A surface crowded with charged side chains poses a hard problem in recognition, because water already serves those groups well and a binder must repay whatever solvation it takes away. The site on the conjugal transfer protein TraA from Alphaproteobacteria was such a surface, largely helical, with arginines and acidic residues lying beside nonpolar ones. The binder was a nanobody, and both chains are numbered sequentially here rather than by an antibody scheme. Every structure and effect described came from computational prediction, and none was measured.

The target sequence was: MPEGRHIDPDVRDQRAARALALEEETRSDRALRADRFVEDWTRHARRAAAFDRNGERWRGDEVREAMTGMAKSLERDPQLESLLRNRVKELGIRSSGGASLSHDLQNWLGLSRGRGLGR

The starting nanobody was: QVQLVESGGGLAKPGGSLRLSCVATGTDLSLNDVGWYRQAPGKDRELVAEISRFGSTDYADSVKGRFTISRDDAKNAVYLQMSDLKSEDTAVYYCNIFILNTEGPRFGFAEYWGQGTRVTVSS

Predicted starting complex, target first:
């Protein structure tokens, strides 16, 4: 009779420990990616506003085009999109519409060209 | 109401140092991107340095290595340490908050500015 499969208990414990470590590493990576997206979105929004203020709306439009690409990239990144749904206010979105986050961000871009307002 | 108060400007000699402060009320600076801008006579207001709510900093090429932006969350303040000052640094310096999380009826952003603090660098 060939020996049946037998996994050393120590090997099993090590595999479980590695799985937990990988899960923690994956979770931390997603959080960092979400932070980077929020940071980049905010920086681009600020740059677009600055170009508009200085009368260089065409440069602001170039920045908004790049931001459109960022928004559309979420359609191909459901894990990042899911994390960002809990942080929509940090991206300038107040409504929890039924549309995708990509669609909401693109709507924000269209409306933001009309100038941001304080309170 | 959001209010920003800059201080620390004044007269400096080339090679000297100044430290600008921006203290906020009505908002938590640690939750926002904060920037220092400057405007020389006849020129557009330009970004000098910024610090994100995540602690990441960025600088204009003209001030890299000479200026340092930092934040003190306990005092709700942001600082600009200026070293090796040059005549080209002469300007009115403004603190700015850029906020995406607004409560207005529109999507958008809000910006708040301080009154400015004057820096003059001359021999």
């Amino acid at each position: 009779m060939p020996e049946g499969r037998h996994i050393d208990p120590d090997v099993r414990d090590q595999r479980a420990a590695r799985a937990l470590a990988l899960e923690e590493e994956t979770r931390s990576d997603r959080a960092l990616r979400a932070d980077r997206f929020v940071e980049d979105w905010t920086r681009h929004a600020r740059r677009a506003a600055a170009f508009d203020r200085n009368g260089e709306r065409w440069r602001g439009d170039e920045v908004r085009e790049a931001m459109t690409g960022m928004a559309k990239s979420l359609e191909r990144d459901p894990q990042l999109e899911s994390l960002l749904r809990n942080r929509v206010k940090e991206l300038g979105i107040r409504s929890s519409g039924g549309a995708s986050l990509s669609h909401d961000l693109q709507n924000w871009l269209g409306l933001s060209r009309g100038r941001g307002l304080g309170r | 109401q959001v209010q920003l108060v800059e201080s620390g400007g004044g007269l400096a000699k080339p090679g000297g140092s100044l430290r600008l402060s921006c203290v906020a009320t009505g908002t938590d600076l640690s939750l926002n991107d904060v920037g220092w801008y400057r405007q020389a006579p006849g020129k557009d207001r330009e970004l000098v340095a910024e610090i994100s709510r995540f602690g990441s900093t960025d600088y204009a090429d003209s001030v890299k290595g000479r200026f340092t932006i930092s934040r003190d969350d306990a005092k709700n303040a942001v600082y600009l340490q200026m070293s090796d000052l040059k005549s080209e640094d002469t300007a009115v310096y403004y603190c700015n908050i850029f906020i995406l999380n607004t409560e207005g009826p529109r999507f958008g952003f809000a910006e708040y500015w301080g009154q400015g603090t004057r820096v003059t660098v001359s021999s």

At the outset, the binder's CDR2 faced target E39 and its neighbors, while CDR3 reached from the helix bearing T42 and R46 across to E90, L91 and W108. Each trial altered the incumbent, the best design so far, and only a variant that improved on it was carried forward.

The first trial made the change F98Y in CDR3, which rendered the binder less sticky toward the target in the model. Binder F98 had rested against target T42, A45 and R46. The tyrosine hydrogen-bonded to the backbone of R46 and lay against R46 and A49, giving up T42 and A45. The new bond apparently did not repay the displaced ring.

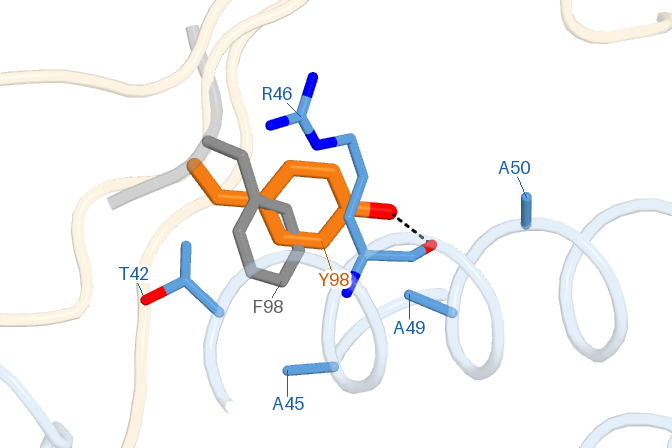
F98Y is shown with target T42, A45, R46 and A49, with the old side chain in gray, the new one in orange and target residues in blue. The close-ups each come from a single predicted structure, whose polar contacts are dashed; some don't hold up in repeat predictions, and the text doesn't count them.

After L100Y, also in CDR3, predicted binding moved downward. The leucine had nestled among target T42, E90, L91 and W108, whereas the tyrosine lay against K89 and E90. Binder F107 and F109 changed partners as well. The larger ring probably could not occupy the leucine's place, and the loop resettled around it.

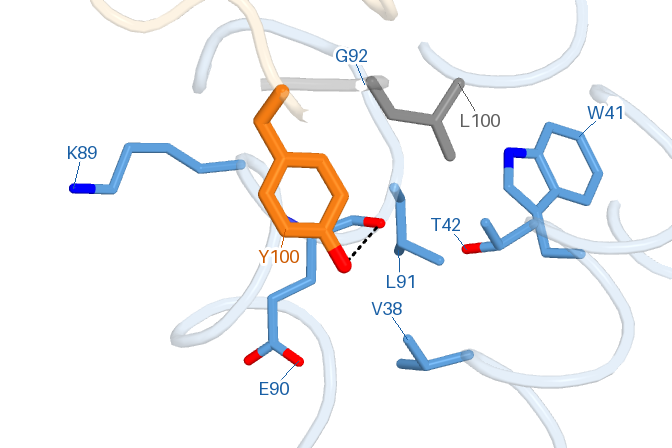
L100Y is shown with target T42, K89, E90 and L91.

The computed effect of A110I was detrimental. This CDR3 alanine had only grazed target G118, and the isoleucine found no lasting partner. Meanwhile, binder L100 lost its hold on target T42 and L91, suggesting that the branched side chain disturbed the loop while adding nothing of its own.

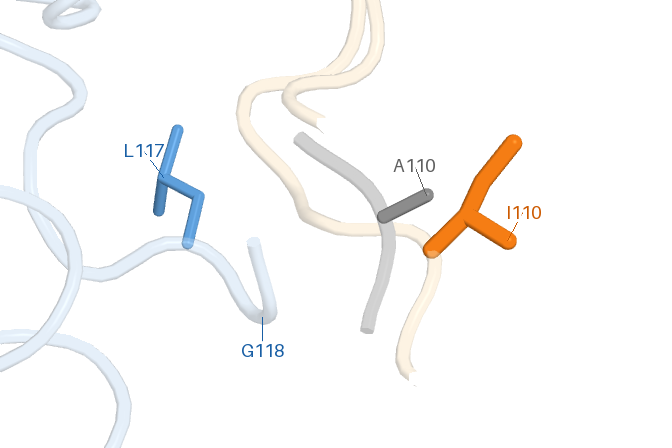
A110I is shown with target L117 and G118.

The next trial paired F107G with E111D in CDR3, and the predicted verdict was a loss. Binder F107 had leaned on target L111, while the glycine merely brushed G92 and W108. The shorter acid at 111 kept its salt bridge to target R53. Either the missing ring or the reduced reach could have been responsible.

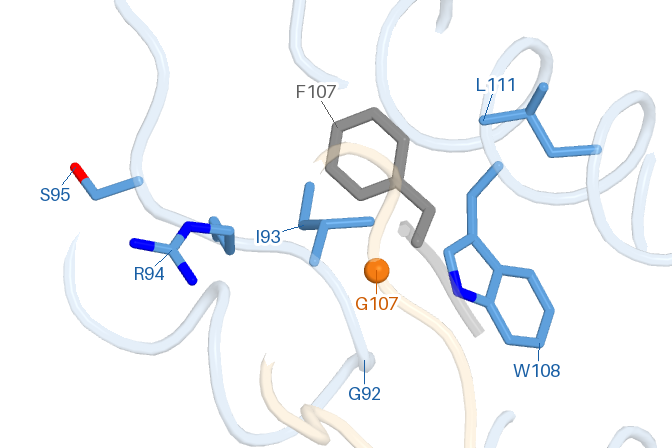
F107G is shown with target G92, W108 and L111.

Together, S56T in CDR2 and L100P in CDR3 made the modelled binder stickier, and this variant became the incumbent. The threonine kept the serine's hydrogen bond to target E39 and added packing against it. The proline retained only E90 from the leucine's partners, but the surrounding loop adjusted. Binder G108 formed a backbone-to-backbone hydrogen bond with target G92, F109 exchanged A49 for W41, and F107 exchanged L111 for R94. Proline restricts a backbone and may have favored this arrangement, although the credit could not be divided between the changes.

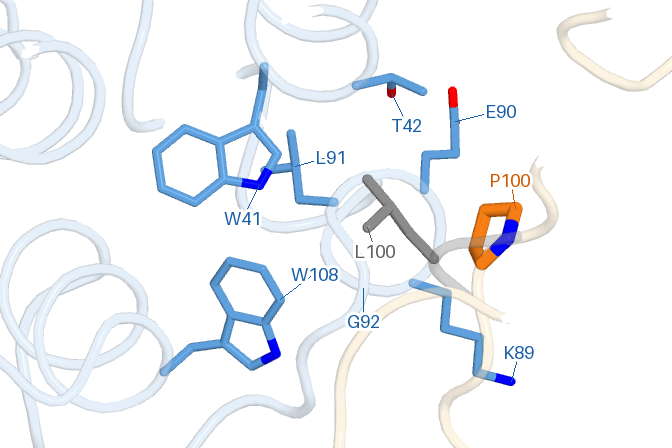
L100P is shown with target T42, E90, L91, G92 and W108.

With E103Y in CDR3, predicted binding fell sharply. The glutamate had made only glancing contact with target R94, yet the variant could not be placed on the target with confidence. Removing an acid near a basic surface may have mattered, but so slight a contact did not explain so large a loss.

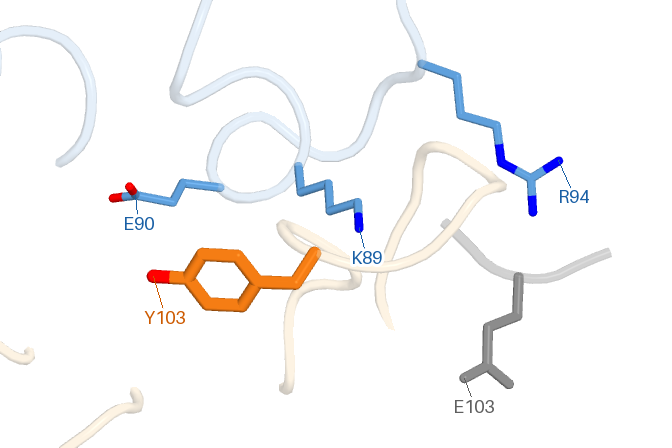
E103Y, laid onto the earlier design's pose, is shown with target K89, E90 and R94.

The computed effect of S52R in CDR2, combined with E111D, was strongly detrimental. Binder S52 had hydrogen-bonded to target E39. The arginine formed a salt bridge with that glutamate but also brought its positive charge close to target R43. Binder T56 lost its packing on E39, and D58 lost a salt bridge to target R47, while D111 still paired with target R53. Crowding and repulsion around the arginine were plausible causes, though E111D may have contributed.

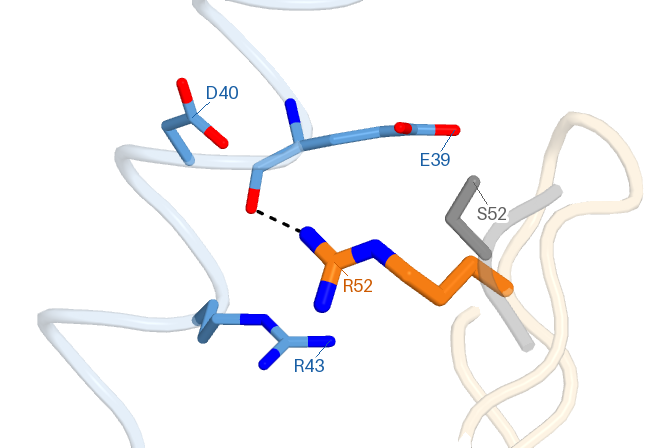
S52R is shown with target E39, D40 and R43.

For F109L in CDR3, the predicted verdict was a heavy loss. In the incumbent, binder F109 sat among target W41, T42, A45, L91, G92 and W108, a mostly nonpolar cluster joining distant parts of the chain. With leucine, no reliable complex emerged. Hydrophobicity alone was apparently insufficient where a broad, flat ring had fitted.

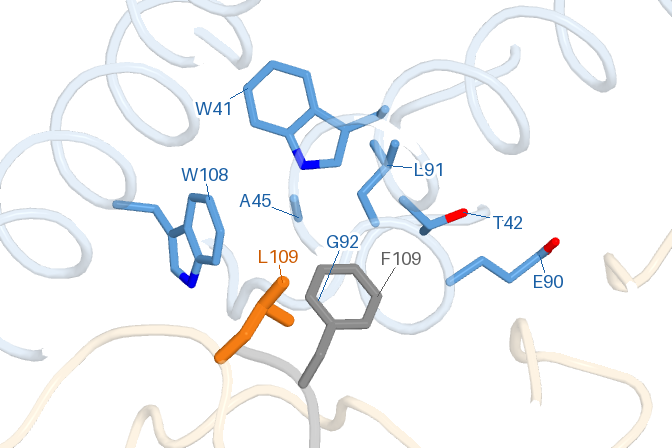
F109L is shown with target W41, T42, A45, L91, G92 and W108.

The neighboring change G108S left the binder less sticky in the prediction. The serine still touched target G92, but the glycine's backbone hydrogen bond to it was gone, and framework W113 no longer rested on target R53. Glycine permits backbone angles and close approaches that other residues resist, and this bond probably relied on that freedom.

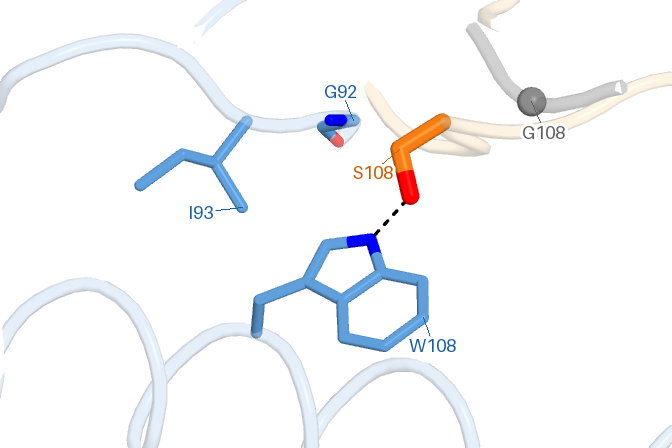
G108S is shown with target G92, I93 and W108.

After S52T in CDR2, predicted binding moved upward, and the variant became the incumbent. The threonine preserved the serine's hydrogen bond and packing with target E39 while also touching R43, which now formed a salt bridge with binder D58. An added methyl group seemed to fill space between the opposite charges without introducing a charge of its own, as arginine had done.

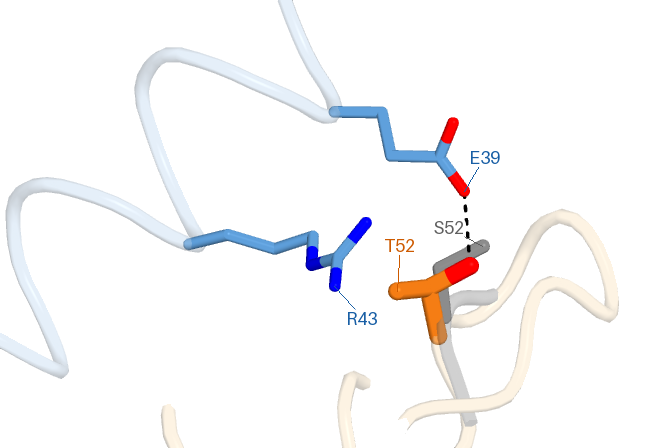
S52T is shown with target E39 and R43.

The computed effect of D33K in CDR1 with T102I in CDR3 was severely detrimental. Binder D33 had made a hydrogen bond involving backbone with target R46. T102 had lain along target K89, G92 and I93, with another backbone-mediated bond to R94. The variant had no dependable placement. A lysine near R46 could have been repelled, or the isoleucine could have fitted poorly, and the trial did not distinguish these possibilities.

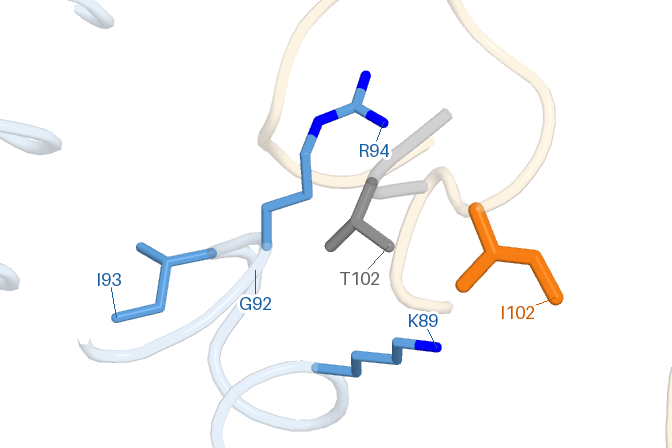
T102I is shown with target K89, G92, I93 and R94.

For E103R with F107G, both in CDR3, the predicted verdict was neutral, and the incumbent stayed. The arginine made no persistent contact where the glutamate had skimmed target R94. The glycine gave up the phenylalanine's packing on R94 and W108 and a backbone-mediated bond to W108. Unless the changes offset each other, neither that ring nor the acid at 103 was essential here, which argued against simple charge loss as the reason for the E103Y result.

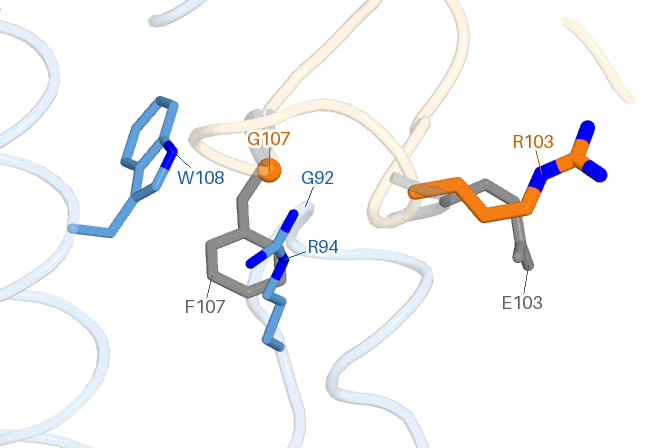
F107G and E103R are shown with target G92, R94 and W108.

In the model, D58S in CDR2 rendered the binder about as sticky as before, and it was not retained. The aspartate's salt bridge to target R43 gave way to a faint touch from serine. The ion pair was probably worth little more than the hydration it displaced.

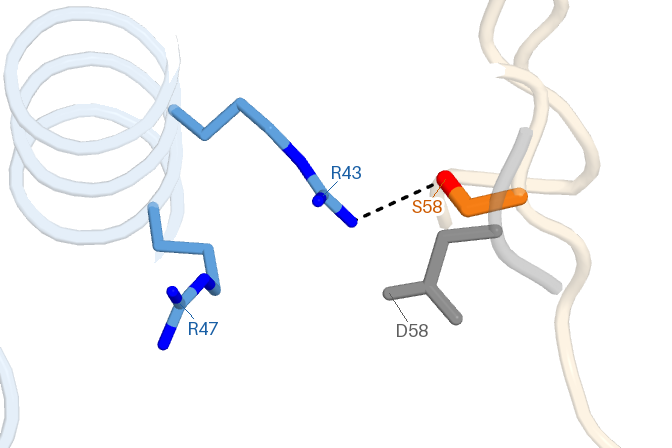
D58S is shown with target R43 and R47.

With D33E in CDR1, predicted binding moved downward. The glutamate kept the backbone-mediated bond to target R46 and added packing on T42, so the contacts alone did not account for the decline. One possibility was that the longer side chain carried its charge into a more sheltered spot without gaining a salt bridge.

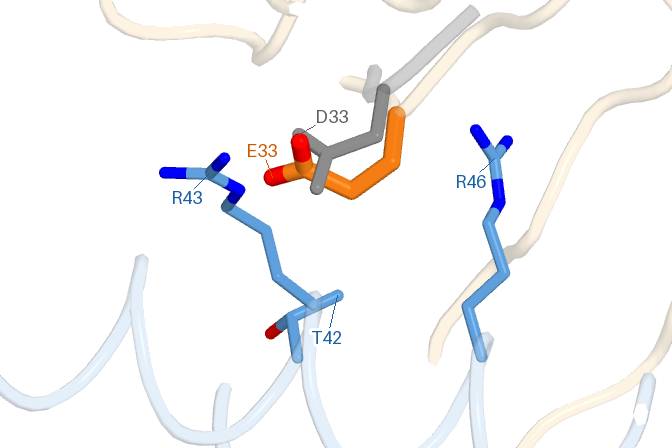
D33E is shown with target T42, R43 and R46.

The computed effect of F98E with P100N, both in CDR3, was strongly detrimental. Binder F98 had covered target T42, A45 and R46, and P100 had rested on E90. With both replaced by polar residues, the model found no convincing complex. Lost nonpolar packing and a looser loop were both reasonable explanations, and the prospect of an acid near R46 did not rescue the pair.

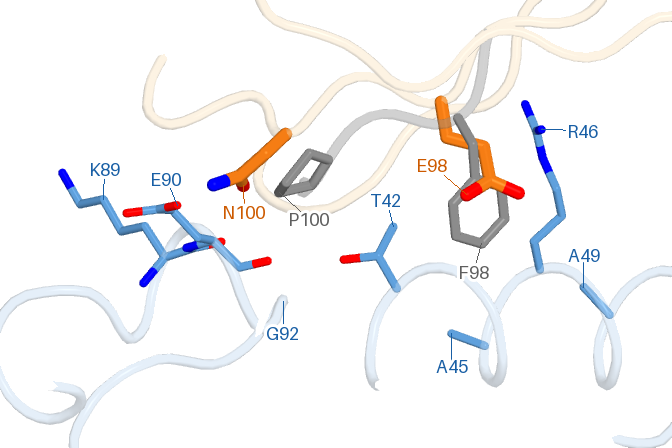
F98E and P100N, laid onto the earlier design's pose, are shown with target T42, A45, R46 and E90.

For D33L in CDR1, the predicted verdict was a gain, and the variant became the incumbent. The leucine gave up the aspartate's backbone-mediated bond to target R46 and instead lay against T42, R43 and R46. Arginine carries a stretch of hydrocarbon beneath its charged tip, and the leucine probably exploited those stems. A preference for nonpolar packing here was also consistent with the results for glutamate and lysine.

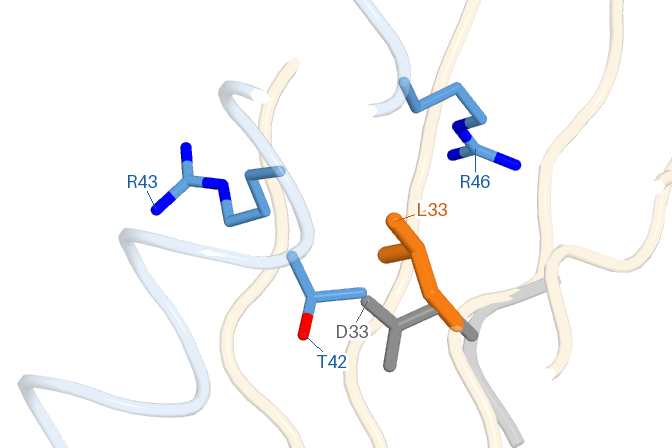
D33L is shown with target T42, R43 and R46.

The best design overall carried D33L, S52T, S56T and L100P. It was predicted to bind far better than the starting nanobody, through a confidently modelled interface.

Its sequence was: QVQLVESGGGLAKPGGSLRLSCVATGTDLSLNLVGWYRQAPGKDRELVAEITRFGTTDYADSVKGRFTISRDDAKNAVYLQMSDLKSEDTAVYYCNIFIPNTEGPRFGFAEYWGQGTRVTVSS

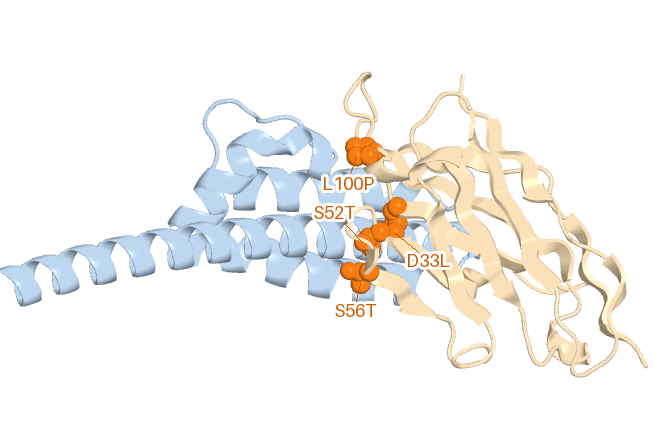
The whole final complex is shown with the target in pale blue, the binder in pale orange and the side chains that differ from the start as orange spheres.

The predictions favored a binder that met this charged site with closely fitted nonpolar groups. They preferred F109 in the target's W41, L91 and W108 cluster, and F98 and L33 along the helix bearing T42 and R46. Target E39 was best served by small hydroxyl-bearing residues, with threonine at binder positions 52 and 56. In CDR3, G108 allowed backbone pairing with target G92, accompanied by P100, whose benefit was seen only together with T56.

Salt bridges remained from binder E50 to target R43 and R46, from binder R53 to target E90, and from binder E111 to target R53, but their individual worth was not established, and the one from D58 appeared dispensable. The predictions disfavored tyrosine at binder positions 98, 100 and 103, leucine at 109, serine at 108, isoleucine at 110 and glutamate at 33. Less certainly, because each was tried alongside another change, they also counseled against positive charge at 33 or 52 and against polar replacements at 98 and 100.